Mutating a nanobody against a Streptomyces peptidase inhibitor

The target was a peptidase inhibitor family I36 protein from an unclassified Streptomyces, possibly a single domain of it: MRKFWPMVAVGMAAAFLPVAAPQTTAAQELCPPGKFCLFENSNGRGHWASYTSATADVRRQGLTAARADLNASKHAWCLWSQPNYKGTKKVLPRSNQGLHNLGGSFLSAASASTPLC

The starting binder was a nanobody (VHH): EVQLVESGGGLVQPGGSLRLSCAASGRTDDIFFMAWFRQAPGQEREFVAGINLYRGSSLYADSVRGRFTNSRDNSKNTLYLQMNSLRAEDTAVYYCAAMSANATVSRNIKEAMAYWGQGTLVTVSS

Residues are numbered sequentially along each chain, not by an antibody scheme. The site combined a helical stretch of the target around E29 and L30, the adjoining loop through P32 and P33, and a strand from W48 to S50. The binder's CDR1 lay on L30 and the prolines, CDR2 gathered around E29, and CDR3 ran along the strand. All structures and effects on binding were computed with a model, not measured. Each trial mutated the running best, initially the starting binder, and was compared with it.

Trial 1 made N52→L in CDR2, where the asparagine packed against target E29 and hydrogen-bonded to its backbone. The mutation was predicted to impair binding severely, and the model could not place the variant reliably. Leucine is similar in size but has no polar group, so loss of the hydrogen bond was a likely cause.

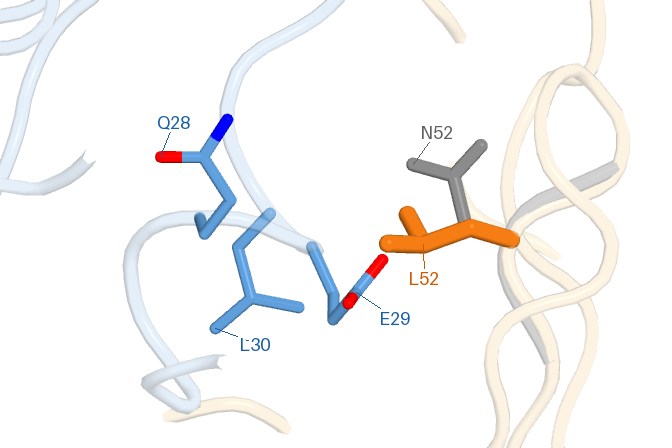
N52→L laid onto the earlier pose near target Q28, E29 and L30, with the old side chain gray, the new one orange and target residues blue. In every panel, a dashed line is a polar contact in that particular model; the description keeps to bonds found in a majority of the models.

Trial 2 tested F32→Y in CDR1. The phenylalanine lay across target L30, C31, P32 and P33. This variant was far less likely to bind, by the model. Tyrosine kept those contacts and added a hydrogen bond to the L30 backbone, but the pose shifted. Accommodating a hydroxyl on this nonpolar patch may have cost more than the bond returned.

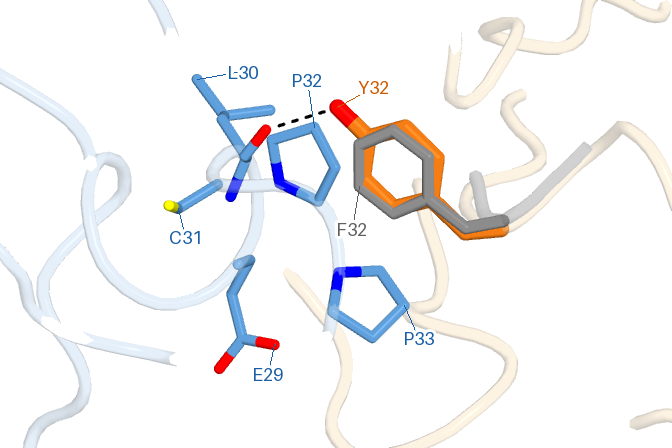
F32→Y beside target residues E29 to P33.

Trial 3 introduced N52→H, replacing the amide that bonded to the backbone of target E29. Affinity was expected to fall sharply. Histidine still touched E29 but made no hydrogen bond, the binder moved, and its M99 lost contact with target W48. Polarity alone seemed insufficient without asparagine's geometry.

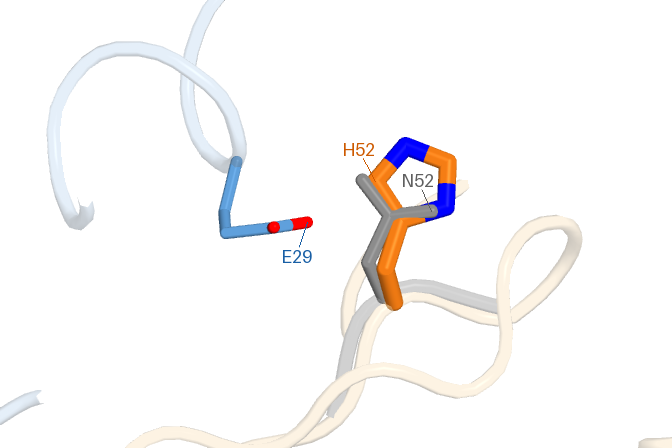
N52→H near target E29, with the old binder laid onto the new pose.

In trial 4, F33→V shrank a CDR1 residue that rested on target L30. Binding was predicted to suffer greatly, and no dependable pose emerged. Valine was probably too short to cover the leucine, although the ring may also have supported the binder's own loops.

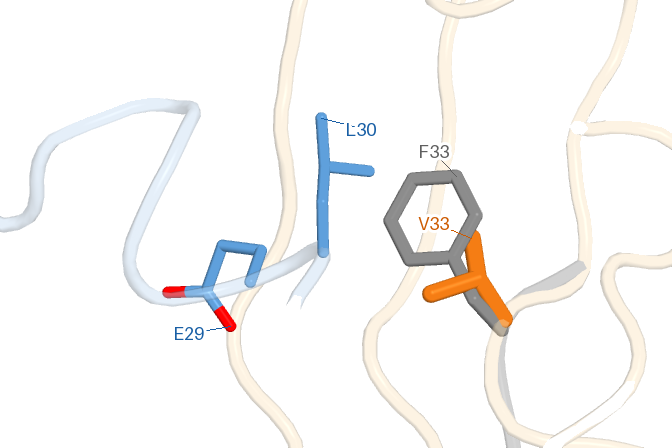
F33→V laid onto the earlier pose near target E29 and L30.

Trial 5 made L59→V in CDR2, where the leucine touched target A26 and E29. Predicted binding was essentially unchanged, and the mutation was not kept. Valine reached the same residues, suggesting that a smaller aliphatic side chain was enough here.

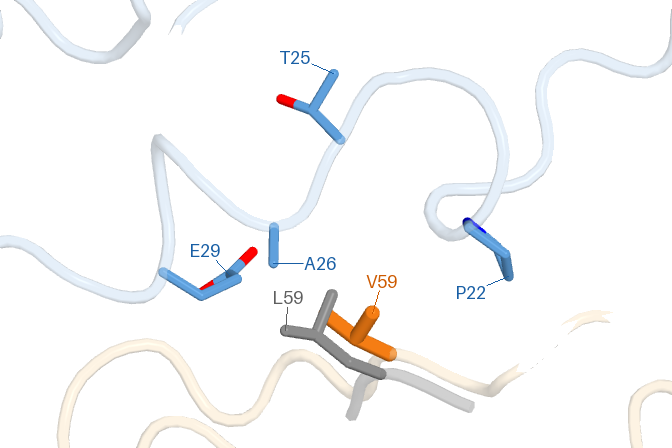
L59→V with target P22, T25, A26 and E29.

Trial 6 turned to CDR3 with R107→L. The arginine lay against target H47 and hydrogen-bonded to it. The mutation was expected to reduce affinity. In a shifted pose, leucine only grazed G46, H47 and W48, perhaps because a short, branched side chain could not lie along the histidine as arginine had.

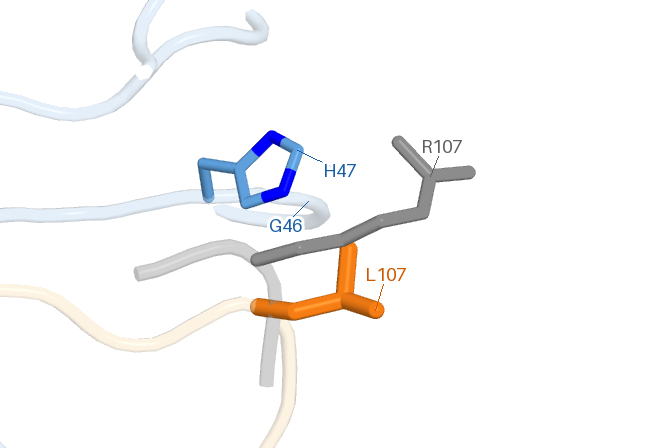
R107→L beside target G46 and H47.

In trial 7, L59→W enlarged the side chain resting on target A26 and E29. By the model, binding became much less likely. Tryptophan touched A26 but not E29, the pose changed, and binder M99 came away from target W48. Since both leucine and valine fitted, the indole was probably too bulky.

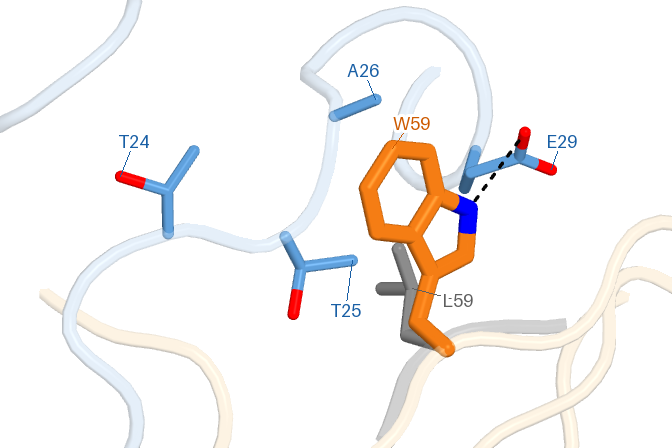
L59→W near target T24, T25, A26 and E29, with the old binder laid onto the new pose.

Trial 8 tested A101→K in CDR3, where the alanine's backbone hydrogen-bonded to target K35. The mutation was predicted to improve binding and entered the running best. Lysine preserved the backbone bond, and the binder settled into a different pose. No new contact at this position explained the gain.

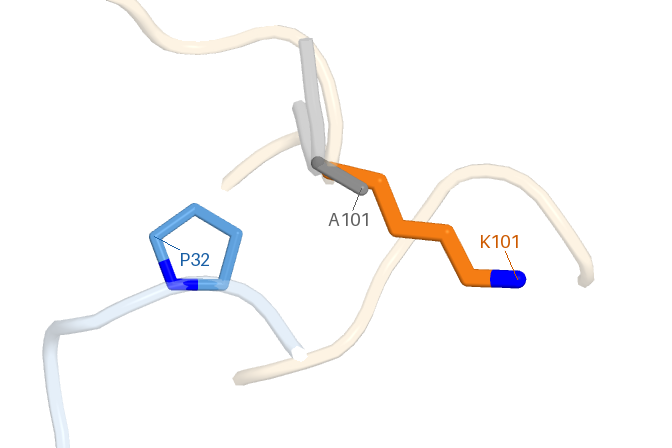
A101→K near target P32.

Trial 9 made F32→E, exchanging the ring that covered target L30 through P33 for a carboxylate. A large loss of affinity was expected, and the model found no convincing arrangement of the complex. Charge is costly to bury against leucine and proline; together with the tyrosine result, this suggested a need for a wholly nonpolar side chain.

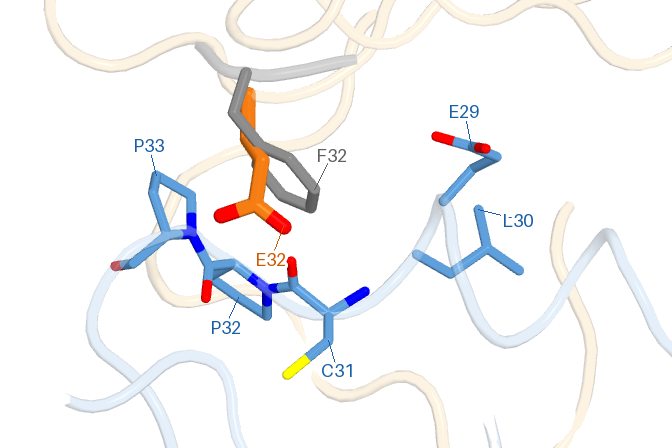
F32→E laid onto the earlier pose beside target residues E29 to P33.

Trial 10 placed N52→Y at the residue hydrogen-bonded to the backbone of target E29. It was predicted to impair binding heavily, leaving the pose uncertain. As with leucine and histidine, the likely problem was that nothing replaced the small, well-positioned amide.

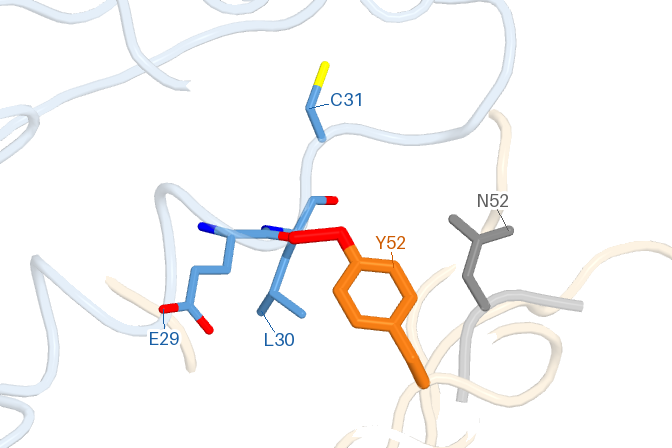
N52→Y with target E29, L30 and C31.

In trial 11, A103→M lengthened a CDR3 residue whose backbone bonded to target S50. The variant was more likely to bind, by the model, and became the running best, now carrying A101→K/A103→M. Methionine kept the bond and reached target P32 and W48, while binder M99 lost a contact it had acquired with L30. The flexible side chain probably covered hydrophobic surface beyond alanine's reach.

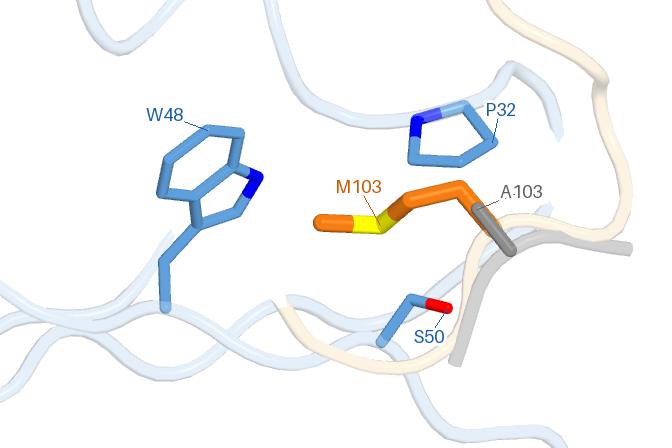
A103→M with target P32, W48 and S50.

Trial 12 made S100→T at a CDR3 position with no consistent target contact. Expected affinity stayed about level, so serine remained. Threonine did not engage the target either, which probably left its extra methyl group little to contribute.

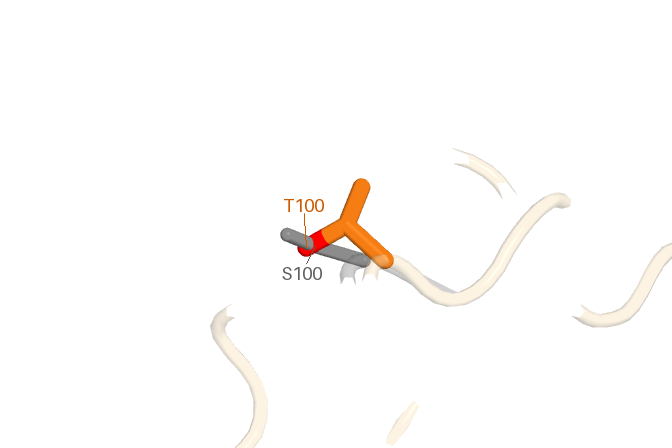
S100→T, with no target residue close enough to be drawn.

Trial 13 tested M103→V. The methionine packed on target P32 and W48 and bonded through its backbone to S50. Binding was predicted to weaken, and methionine stayed. Valine retained P32 and the backbone bond but fell short of W48. Alanine had also missed this tryptophan, suggesting that reaching it was methionine's advantage.

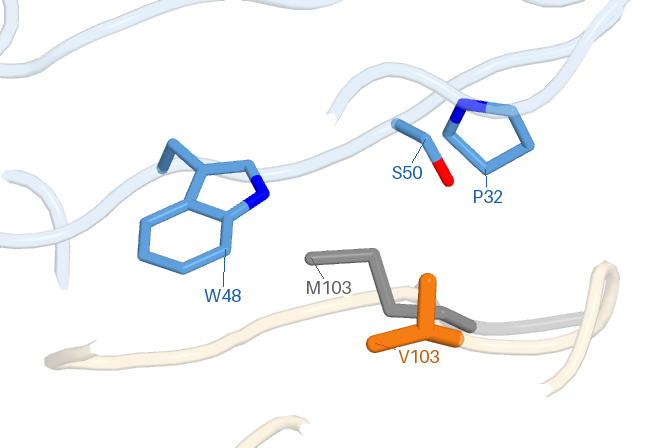
M103→V with target P32, W48 and S50.

Trial 14 introduced R107→W. In the running best, the arginine still packed on target H47 but no longer hydrogen-bonded to it. The variant was about as likely to bind, by the model, and was not adopted. Tryptophan also lay on H47, and binder M99 regained target L30. Arginine and tryptophan both offer a flat face that leucine lacks, which may have mattered more than charge.

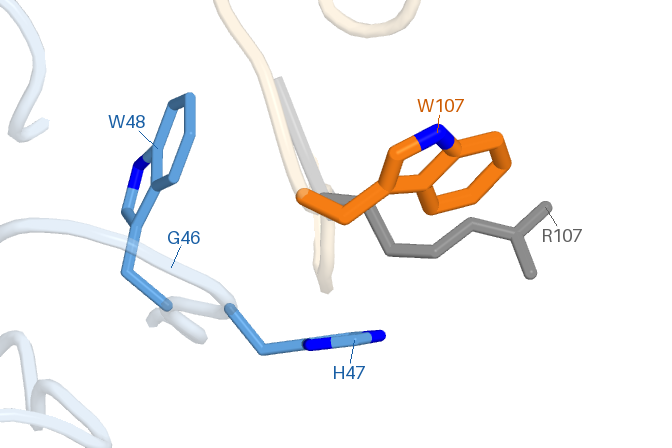
R107→W beside target G46, H47 and W48.

In trial 15, V105→A trimmed a CDR3 residue touching target A49 and Q61. The mutation was expected to enhance affinity and joined the running best. Alanine kept both contacts; elsewhere in the binder, M99 gained target W48 and M103 lost P32. The smaller side chain may have let CDR3 sit more comfortably along the strand.

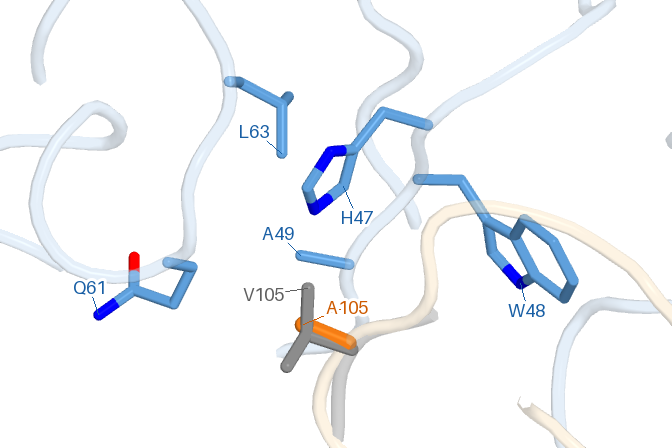
V105→A with target H47, W48, A49, Q61 and L63.

Trial 16 made S57→N in CDR2, where the serine hydrogen-bonded to target E29. The model predicted no appreciable change in binding, and serine was retained. Asparagine kept the bond and also packed on E29, while binder M103 recovered target P32. Either small donor appeared adequate.

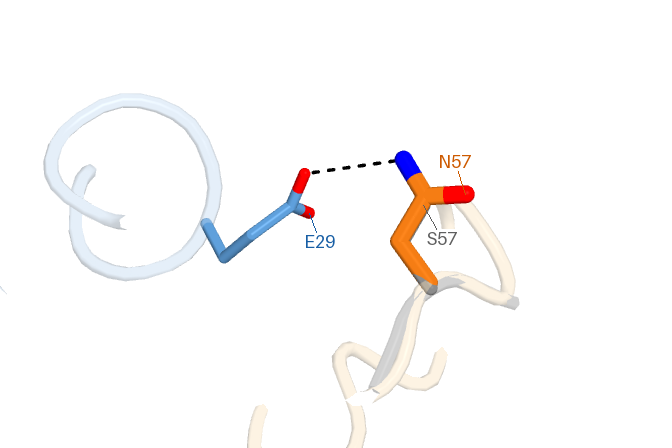
S57→N near target E29, with the old binder laid onto the new pose.

Trial 17 tested T104→S at a CDR3 residue paired backbone to backbone with target S50. Affinity was expected to remain much the same, so the mutation was set aside. The pairing survived, and binder M103 again touched target P32. A main-chain interaction presumably had little need of threonine's methyl group.

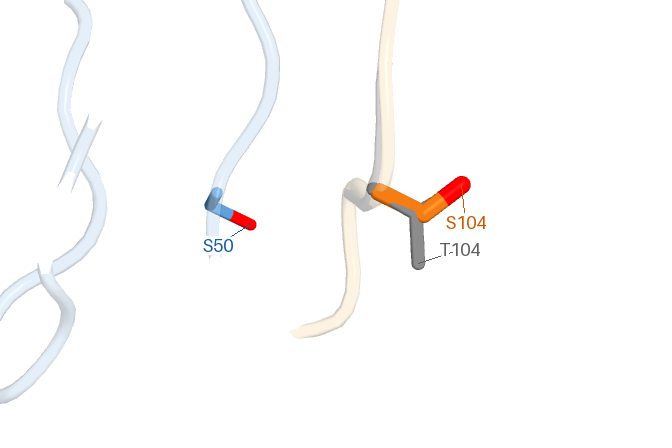
T104→S beside target S50.

Trial 18 made R55→S in CDR2. The arginine packed on target Q28 and E29 and formed a salt bridge with E29. Predicted binding hardly moved, and the running best kept arginine. Serine hydrogen-bonded to E29, while binder S57 lost its own bond to that residue. The salt bridge seemed dispensable, perhaps because water competes well for such charges.

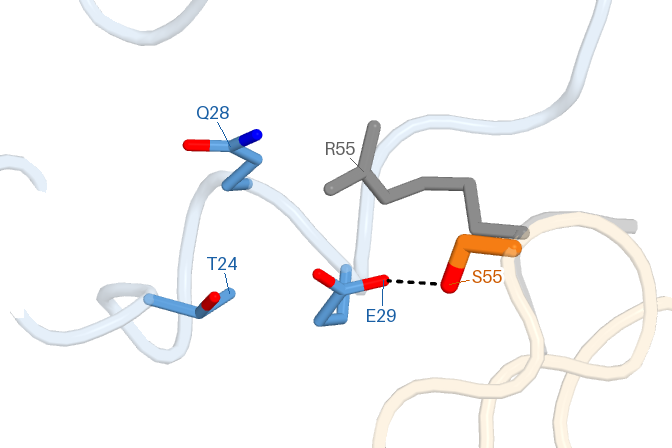
R55→S with target T24, Q28 and E29.

The best design overall carried A101→K/A103→M/V105→A, all in CDR3. It had a confidently modelled interface, in which K101 also packed on target P33, and was predicted to bind far better than the starting nanobody.

Its sequence was: EVQLVESGGGLVQPGGSLRLSCAASGRTDDIFFMAWFRQAPGQEREFVAGINLYRGSSLYADSVRGRFTNSRDNSKNTLYLQMNSLRAEDTAVYYCAAMSKNMTASRNIKEAMAYWGQGTLVTVSS

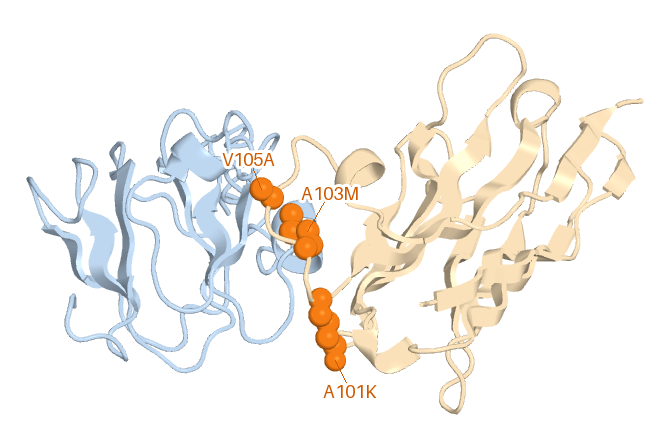
The final complex, with the target pale blue, the binder pale orange and the side chains that differ from the start shown as orange spheres.

For this target, the predictions favored covering the nonpolar patch from L30 to P33 with phenylalanines at binder positions 32 and 33, and meeting the backbone of target E29 with asparagine at 52. They disfavored a hydroxyl or negative charge at 32, shrinking 33 to valine, and every tested replacement of N52. The rest of CDR2 was more forgiving: serine or asparagine served at 57 and arginine or serine at 55, while 59 suited a modest aliphatic side chain but not tryptophan.

Along the target's W48–S50 strand, the predictions favored a CDR3 held by backbone hydrogen bonds from positions 103, 104 and 106, with side chains sized to their surroundings. That meant a long, flexible hydrophobic residue at 103 to reach target W48, alanine rather than valine at 105, and a broad, flat group rather than leucine at 107 against target H47. Lysine was preferred to alanine at 101, for reasons that remained unclear.